Nanobody variants against a mycothiol-dependent maleylpyruvate isomerase domain protein

The target is the mycothiol-dependent maleylpyruvate isomerase metal-binding domain-containing protein from Actinomycetes.

Target sequence: MEHEFDVLTGIERSVQMVGRLVAGIREEEWPAASPCEEWSVRDVLNHVVGGMRIFVAELTGRAPEAEHEADWLGLDPQGAFTEAAELDLAAWRGSDAMAGMVTISLGTLPASFAAVIHLLELVGHGVDLAVATEQIDLLDERLCEDVLELLAGMGGLDAYRVPGVFGSEVQVDSDALAHARLAGYLGRHAVPAPASVASWEVVAT

Starting nanobody, numbered sequentially along the chain: QLQLVESGGGLVQAGGSMRLSCAASRNISNWPVGWHRQAPGKQRELVAKIGSSRTYYADSVKGRFTISRDNTKNTVYLQMNSLKVEDTAVYYCAARADILGRLYWGQGTQVTVSS

A model of the two together, with the target as the first chain:
């Protein structure tokens, strides 16, 4: 029997995968370079948590507490992730969560499309974290494969390879593991970038 | 795809001023844009960046440099005042214009500050 991939189930699996990765991040690894150029491990996780908190606000009809670029992690990055993940899953599981519109960095979008964006951010940045912290073995390769199949079933990403959405595909060997094939499909290599510069900081004007 | 083109560099005397421009081939108003520089023999460093409502400046340029954007022209500016010899570098514009945080770079423009 072939199982259809459900986006909400995908978000749940990806949150669990990222949660395992975050739990394994060592104290010295937070400033380490990630595959996301000029983002440290801490910067990648801050972007993930910020996205979760913004989705929670949008899905529950509230104003976001801060801009995506704010410091969402504070002094306890792992605790911040755990709290945001609990709220994120509760919001996406809400009745009619997929029925409305949400406003995020890409603009105002149907929540059903934003759910796919959220899934891709979770899995894509999960790969970034795993590579940067040497936790590749904790990646859910079946989830990565299922996401690739989801994207293929949607007609691929080519219509969305425009500035502000997705970059051009990066070629990877067809026999590479699913996480590497997914990273390439999303427009990046699954390798750490050169040493990072200072993280984003919000400066009050 | 997205192209960033820096302009406005050149030779200037210490104490002088210069304005750099970064023209984007498409609208990037919703995405963070930063100016970086790389002096000879040194690592590339972030100088200033502008988000949707806030700015950041490296300590070495704070009070002297101002980043701004004109979204009607898809252009980000770096106004550099009270220039010092140590500001000599290649200046790069970069935009993080991808949902997964991919960074797009320009080719750079040389700024040379003579004493």
């Amino acid at each position: 029997m072939e199982h259809e991939f459900d986006v909400l189930t995908g978000i749940e699996r990806s949150v669990q995968m990222v949660g395992r990765l975050v739990a394994g991040i060592r104290e010295e690894e937070w400033p380490a370079a990630s595959p996301c150029e000029e983002w440290s491990v801490r910067d990648v996780l801050n972007h993930v948590v910020g996205g979760m908190r913004i989705f929670v606000a949008e899905l529950t009809g509230r104003a976001p507490e801060a801009e995506h670029e704010a410091d969402w992690l504070g002094l306890d990055p792992q605790g911040a992730f755990t709290e945001a993940a609990e709220l994120d899953l509760a919001a996406w599981r809400g009745s009619d969560a997929m029925a409305g519109m949400v406003t995020i960095s890409l603009g105002t979008l149907p929540a059903s499309f934003a759910a796919v964006i959220h899934l891709l951010e979770l899995v894509g940045h999960g790969v970034d974290l795993a590579v940067a912290t040497e936790q590749i073995d904790l990646l859910d390769e079946r989830l990565c494969e299922d996401v690739l199949e989801l994207l293929a079933g949607m007609g691929g990403l080519d219509a969305y390879r425009v500035p502000g959405v997705f970059g051009s595909e990066v070629q990877v060997d067809s026999d590479a593991l699913a996480h590497a094939r997914l990273a390439g499909y999303l427009g990046r290599h699954a390798v750490p970038a050169p040493a990072s510069v200072a993280s984003w900081e919000v400066v009050a004007t | 795809q997205l192209q960033l083109v820096e302009s406005g560099g050149g030779l200037v005397q210490a104490g002088g001023s210069m304005r750099l421009s970064c023209a984007a081939s498409r609208n990037i108003s919703n995405w963070p844009v930063g100016w970086h520089r790389q002096a000879p023999g040194k690592q590339r460093e972030l100088v200033a960046k502008i988000g949707s409502s806030r700015t950041y400046y490296a300590d070495s340029v704070k009070g002297r440099f101002t980043i701004s954007r004109d979204n009607t022209k898809n252009t980000v500016y770096l106004q550099m005042n009270s220039l010092k010899v140590e500001d000599t570098a290649v200046y790069y514009c970069a935009a993080r214009a991808d949902i997964l945080g991919r960074l797009y770079w320009g080719q750079g423009t040389q700024v040379t500050v003579s004493s």

All structures here are computed, and every effect on binding is predicted from them rather than measured.

Q: What does Arg96→Asp do in the binder's CDR3 loop?

A: The variant is expected to be a weaker binder than the start. Arg96 hydrogen-bonds to the backbone of target Glu37 and rests against target Trp39. With aspartate, no reliable binding arrangement emerges, perhaps because this acidic loop repels a negative charge.

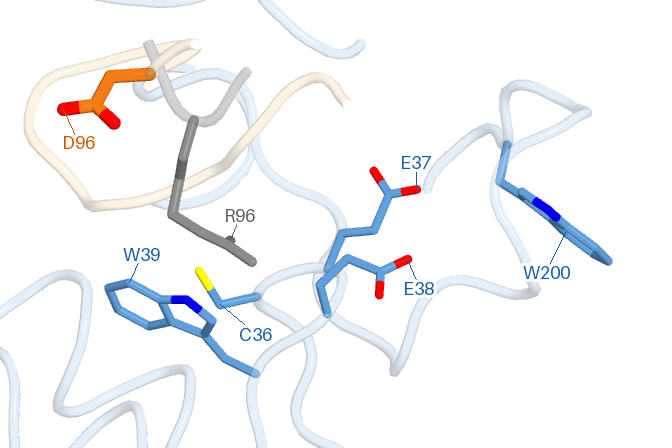
Arg96→Asp, with the old side chain gray, the new one orange and target residues, including Glu37, Glu38 and Trp39, blue. Dashes in these pictures mark polar contacts in a single prediction; a bond that most other predictions lack is treated as absent in the text.

Q: How does Pro32→Ser + Ser53→Thr, spanning CDR1 and CDR2, fare?

A: A weaker binder is expected. Pro32 lies against target Glu69 and Trp200, and Ser53 hydrogen-bonds to target Glu67. The variant cannot be placed with confidence, and this trial cannot separate the two swaps.

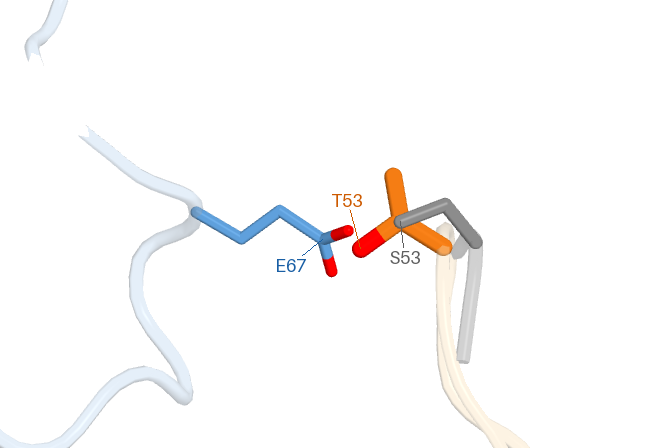
Ser53→Thr beside target Glu67, with the variant overlaid on the earlier pose.

Q: What about Thr55→Lys in CDR2?

A: This is expected to be a weaker binder. Thr55 has no consistent partner in the starting design, and the variant's placement is uncertain, so the contacts leave the loss unexplained.

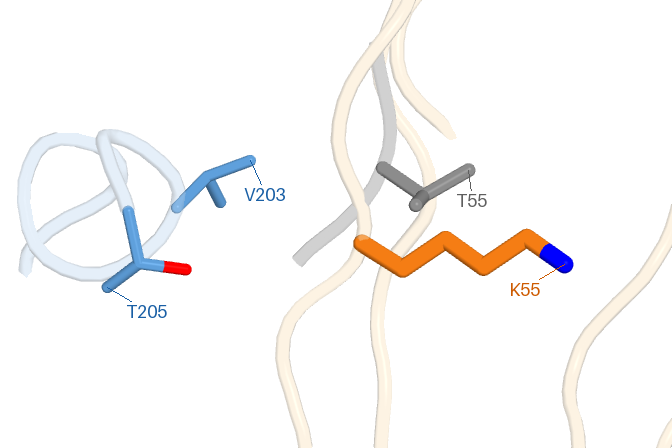
Thr55→Lys near target Val203 and Thr205.

Q: What follows from Gly101→Glu in CDR3?

A: The expectation is a weaker binder. Gly101 only grazes target Trp39, and the variant settles into no dependable pose. The loop may need glycine's small size or flexibility.

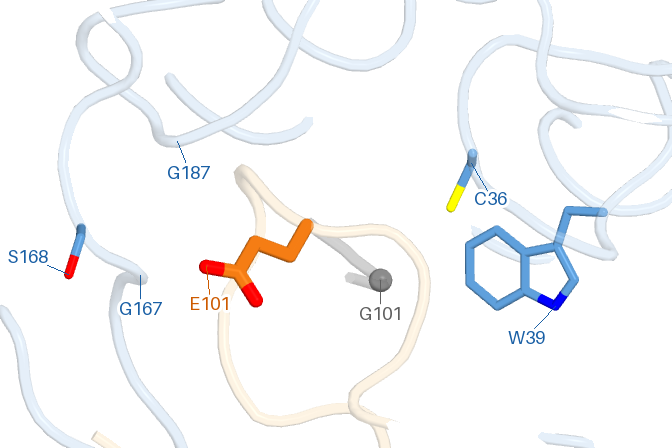
Gly101→Glu overlaid on the earlier pose, near target Trp39, Gly167 and Gly187.

Q: How does CDR1 take Pro32→Trp?

A: It is expected to make a weaker binder, so the start remains the running best. No trustworthy pose shows what replaces proline's contacts with target Glu69 and Trp200. Its compact, rigid ring may suit this spot, which would also fit the serine-containing variant.

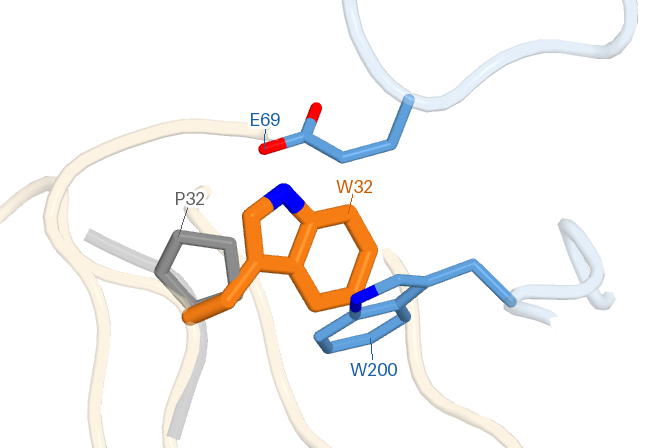
Pro32→Trp overlaid on the earlier pose, beside target Glu69 and Trp200.

Q: What happens with Arg102→His in CDR3?

A: The variant is expected to be a stronger binder and becomes the running best. Arginine skims target Gly167, Ser168 and Gly187, while histidine just brushes target Arg188. The benefit may be indirect: binder Asn30 now touches target Ser105 and hydrogen-bonds to its backbone, and binder Asp98 meets target Phe166.

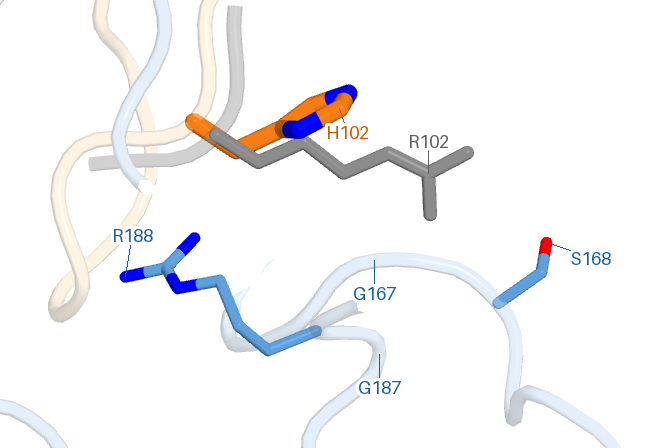
Arg102→His among target Gly167, Ser168, Gly187 and Arg188.

Q: What is the effect of Trp31→Asn in CDR1?

A: A weaker binder is expected. Tryptophan covers target Ser105 and Leu106, whereas asparagine, probably too small and polar for the job, holds no lasting contact. Binder Asn30 also lets go of target Ser105, and new contacts elsewhere apparently fail to compensate.

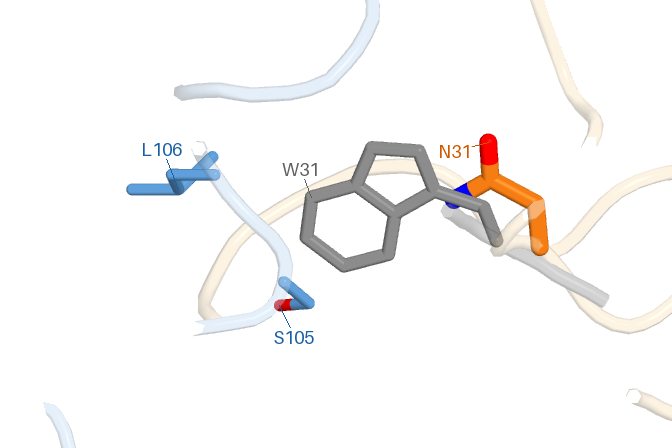
Trp31→Asn beside target Ser105 and Leu106.

Q: How does Arg54→Val in CDR2 compare?

A: It is expected to give a stronger binder and is carried forward with His102. Arginine leans on target Val203, while valine only grazes target Glu67. These contacts do not explain the gain.

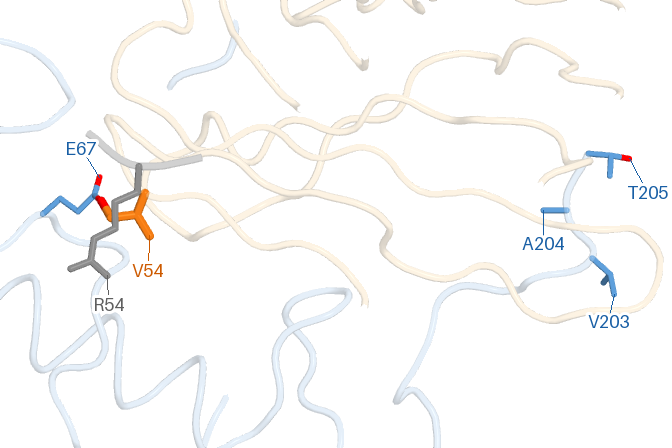
Arg54→Val near target Glu67, Val203 and Thr205.

Q: What does Arg96→Ser do in CDR3?

A: This variant is expected to be a far weaker binder, and its placement is unreliable. Serine is probably too short to reach target Glu37 and Trp39 as arginine does. Since it is neutral, repulsion alone cannot explain the losses at this position.

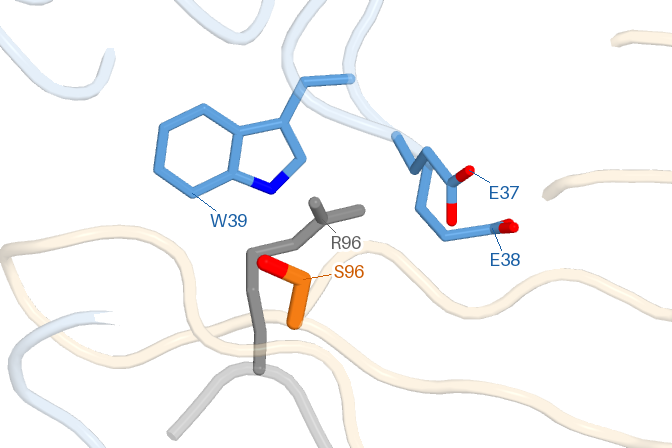
Arg96→Ser beside target Glu37, Glu38 and Trp39.

Q: What comes of Ser52→Glu + Asp98→Leu, in CDR2 and CDR3?

A: The pair is expected to make a stronger binder, and both swaps join the running best. Leu98 trades aspartate's hydrogen bond to the backbone of target Gly167 for packing against target Ser105 and Leu106, plausibly a good setting for a nonpolar side chain. Glu52 keeps the backbone bond to target Glu67 and replaces serine's other bond there with one to target Ser105, though it brings two negative charges together.

The pose also shifts. Binder Tyr56 and Leu100 gain hydrogen bonds to target Glu69 and Glu121, respectively, while binder Arg26 leaves target Gly164. Neither swap can be credited alone.

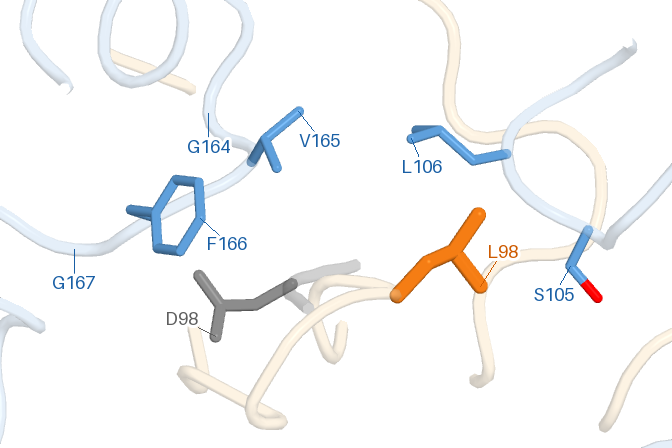
Asp98→Leu with target Ser105, Leu106 and Gly164 through Gly167.

Q: How does CDR3 respond to Ile99→Trp?

A: A much weaker binder is expected. Isoleucine nestles among target Ile117, Glu121, Val165 and Phe166. Tryptophan gives up the latter two, reaches target Phe55, His68, Ile104 and Leu106, and hydrogen-bonds to target Ser105, while binder Leu100 loses target Gly124. Despite its wider reach, the bulky ring may disturb how the loop sits.

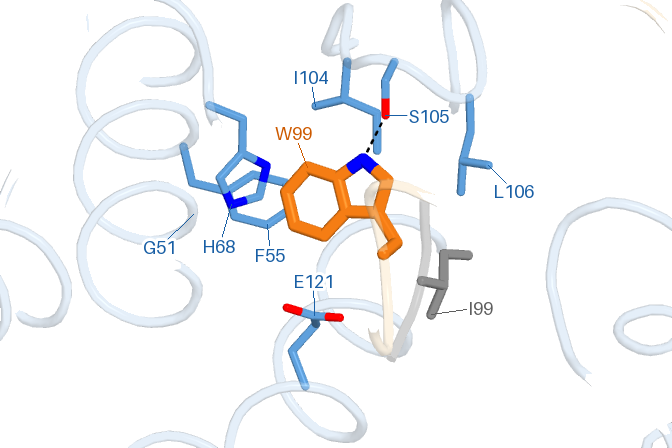
Ile99→Trp among target Phe55, His68, Ser105, Leu106 and Glu121.

Q: What about Arg96→Glu in CDR3?

A: The result is expected to be a far weaker binder, with no convincing pose. Like aspartate and serine, glutamate lacks the long, positive side chain that seems to suit target Glu37 and Trp39.

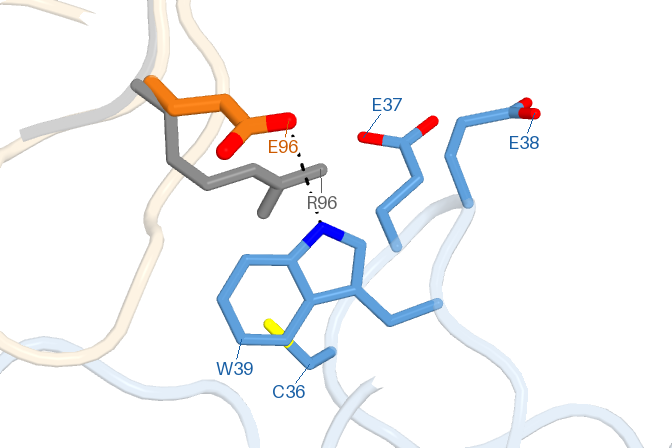
Arg96→Glu beside target Cys36 through Trp39.

Q: How does Glu52→Arg + Val54→Arg fare in CDR2?

A: Together they are expected to make a much weaker binder. Arg54 forms a salt bridge with target Glu67, but Arg52 merely rests against that residue, losing glutamate's hydrogen bonds to it and to target Ser105. Binder Arg44 also loses its salt bridge with target Glu38. Matching charges is apparently not enough here.

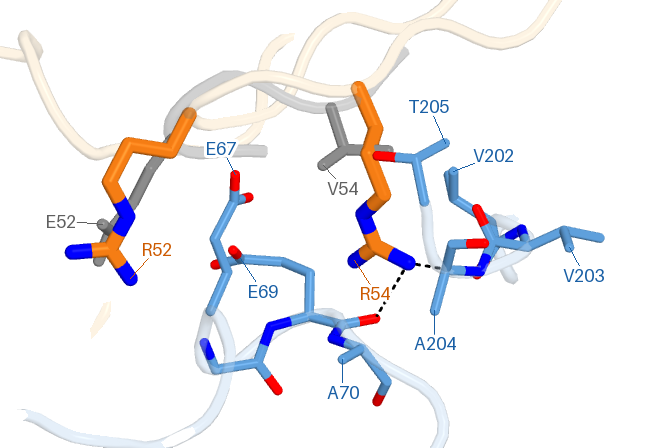
Glu52→Arg + Val54→Arg near target Glu67, Glu69 and Thr205.

Q: What does Val54→Arg do alone?

A: It is expected to give a weaker binder. Arginine adds a salt bridge to valine's contact with target Glu67, but binder Glu52 loses its packing and backbone bond there, and binder Tyr56 its bond to target Glu69. The milder loss suggests that Arg52 added to the harm in the preceding trial.

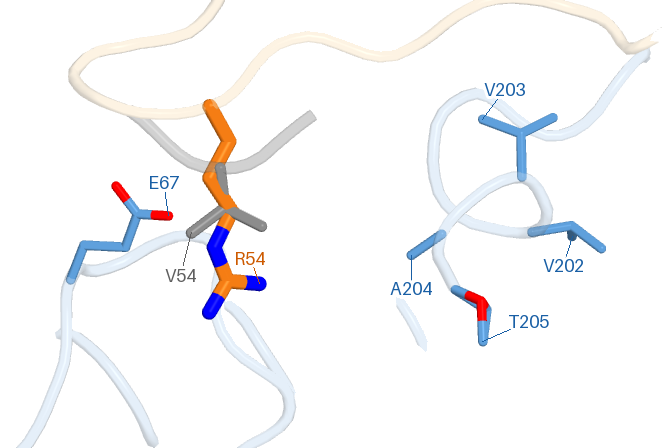
Val54→Arg near target Glu67 and Val202 through Thr205.

Q: What happens with Tyr57→Phe in CDR2?

A: The variant is expected to be a comparable binder, and the running best is unchanged. Tyrosine pairs backbone to backbone with target Glu201 and lies against target Val203, while phenylalanine only skims target Ser199 and Val203. The hydroxyl seems dispensable, though it is unclear why the looser contact costs so little.

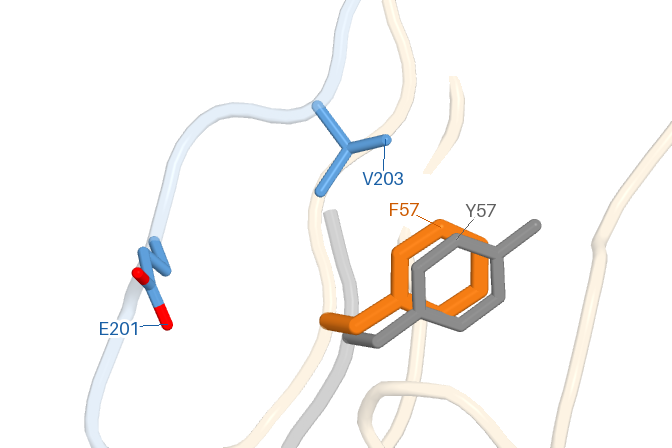
Tyr57→Phe beside target Glu201 and Val203.

Q: What is the effect of Thr55→Asn in CDR2?

A: The expectation is a weaker binder. In the running best, Thr55 hydrogen-bonds to the backbone of target Val203 through both backbone and side chain, and touches target Thr205. Asparagine loses these contacts and just brushes target Glu69. Threonine's hydroxyl and preference for extended backbones may suit pairing with this target strand.

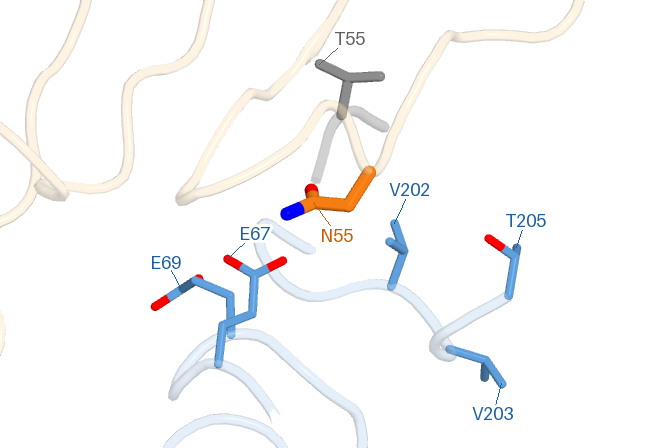
Thr55→Asn near target Glu69, Val203 and Thr205.

Q: How does Ser53→Thr fare alone in CDR2?

A: It is expected to make a weaker binder and is not kept. Serine's backbone hydrogen-bonds to target Glu67 and Thr205. Threonine keeps the first bond and adds a side-chain bond to the same glutamate, but loses the second. Its extra methyl group may hinder bridging the two.

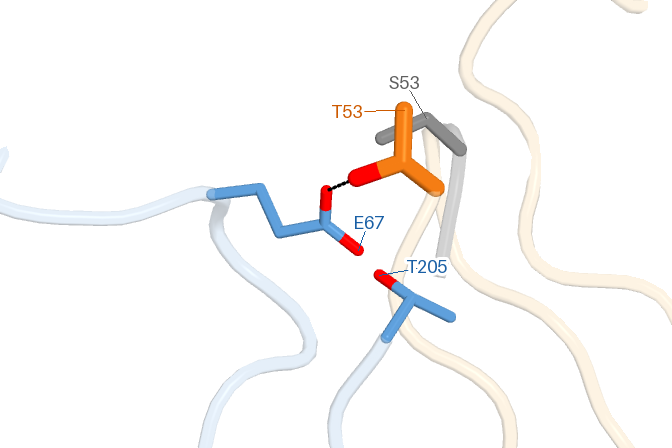
Ser53→Thr with target Glu67 and Thr205.

The overall best carries Ser52→Glu + Arg54→Val + Asp98→Leu + Arg102→His. It is expected to be a far stronger binder than the start, and its interface is modelled with confidence.

Final sequence: QLQLVESGGGLVQAGGSMRLSCAASRNISNWPVGWHRQAPGKQRELVAKIGESVTYYADSVKGRFTISRDNTKNTVYLQMNSLKVEDTAVYYCAARALILGHLYWGQGTQVTVSS

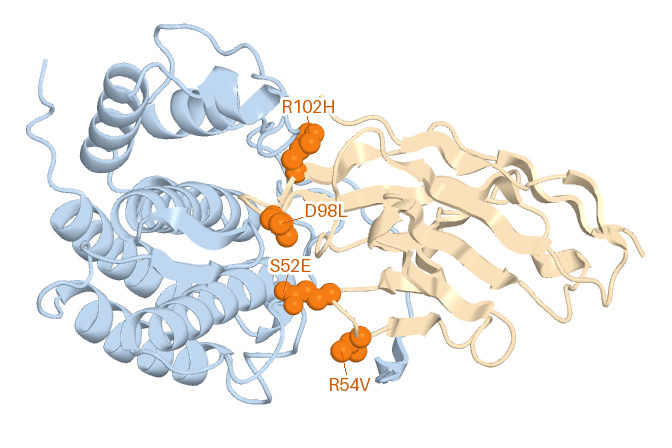
The final complex, with the target pale blue, the binder pale orange and side chains that differ from the start as orange spheres.

Against this target, the predictions favor a CDR3 with Arg96 at the target's Glu37–Trp39 loop, aliphatic Ile99 and Leu100 against the helix around target Glu121, glycine at 101 and histidine at 102. In CDR1 they favor aromatic Trp31 and compact Pro32. In CDR2 they favor small, neutral Ser53, Val54 and Thr55, lying between target Glu67 and the strand around target Val203. Binder Glu52 and Leu98 are favored as a pair. The changes to avoid are replacing Arg96, putting tryptophan at 32 or 99, and adding arginines to CDR2 simply because the target nearby is acidic.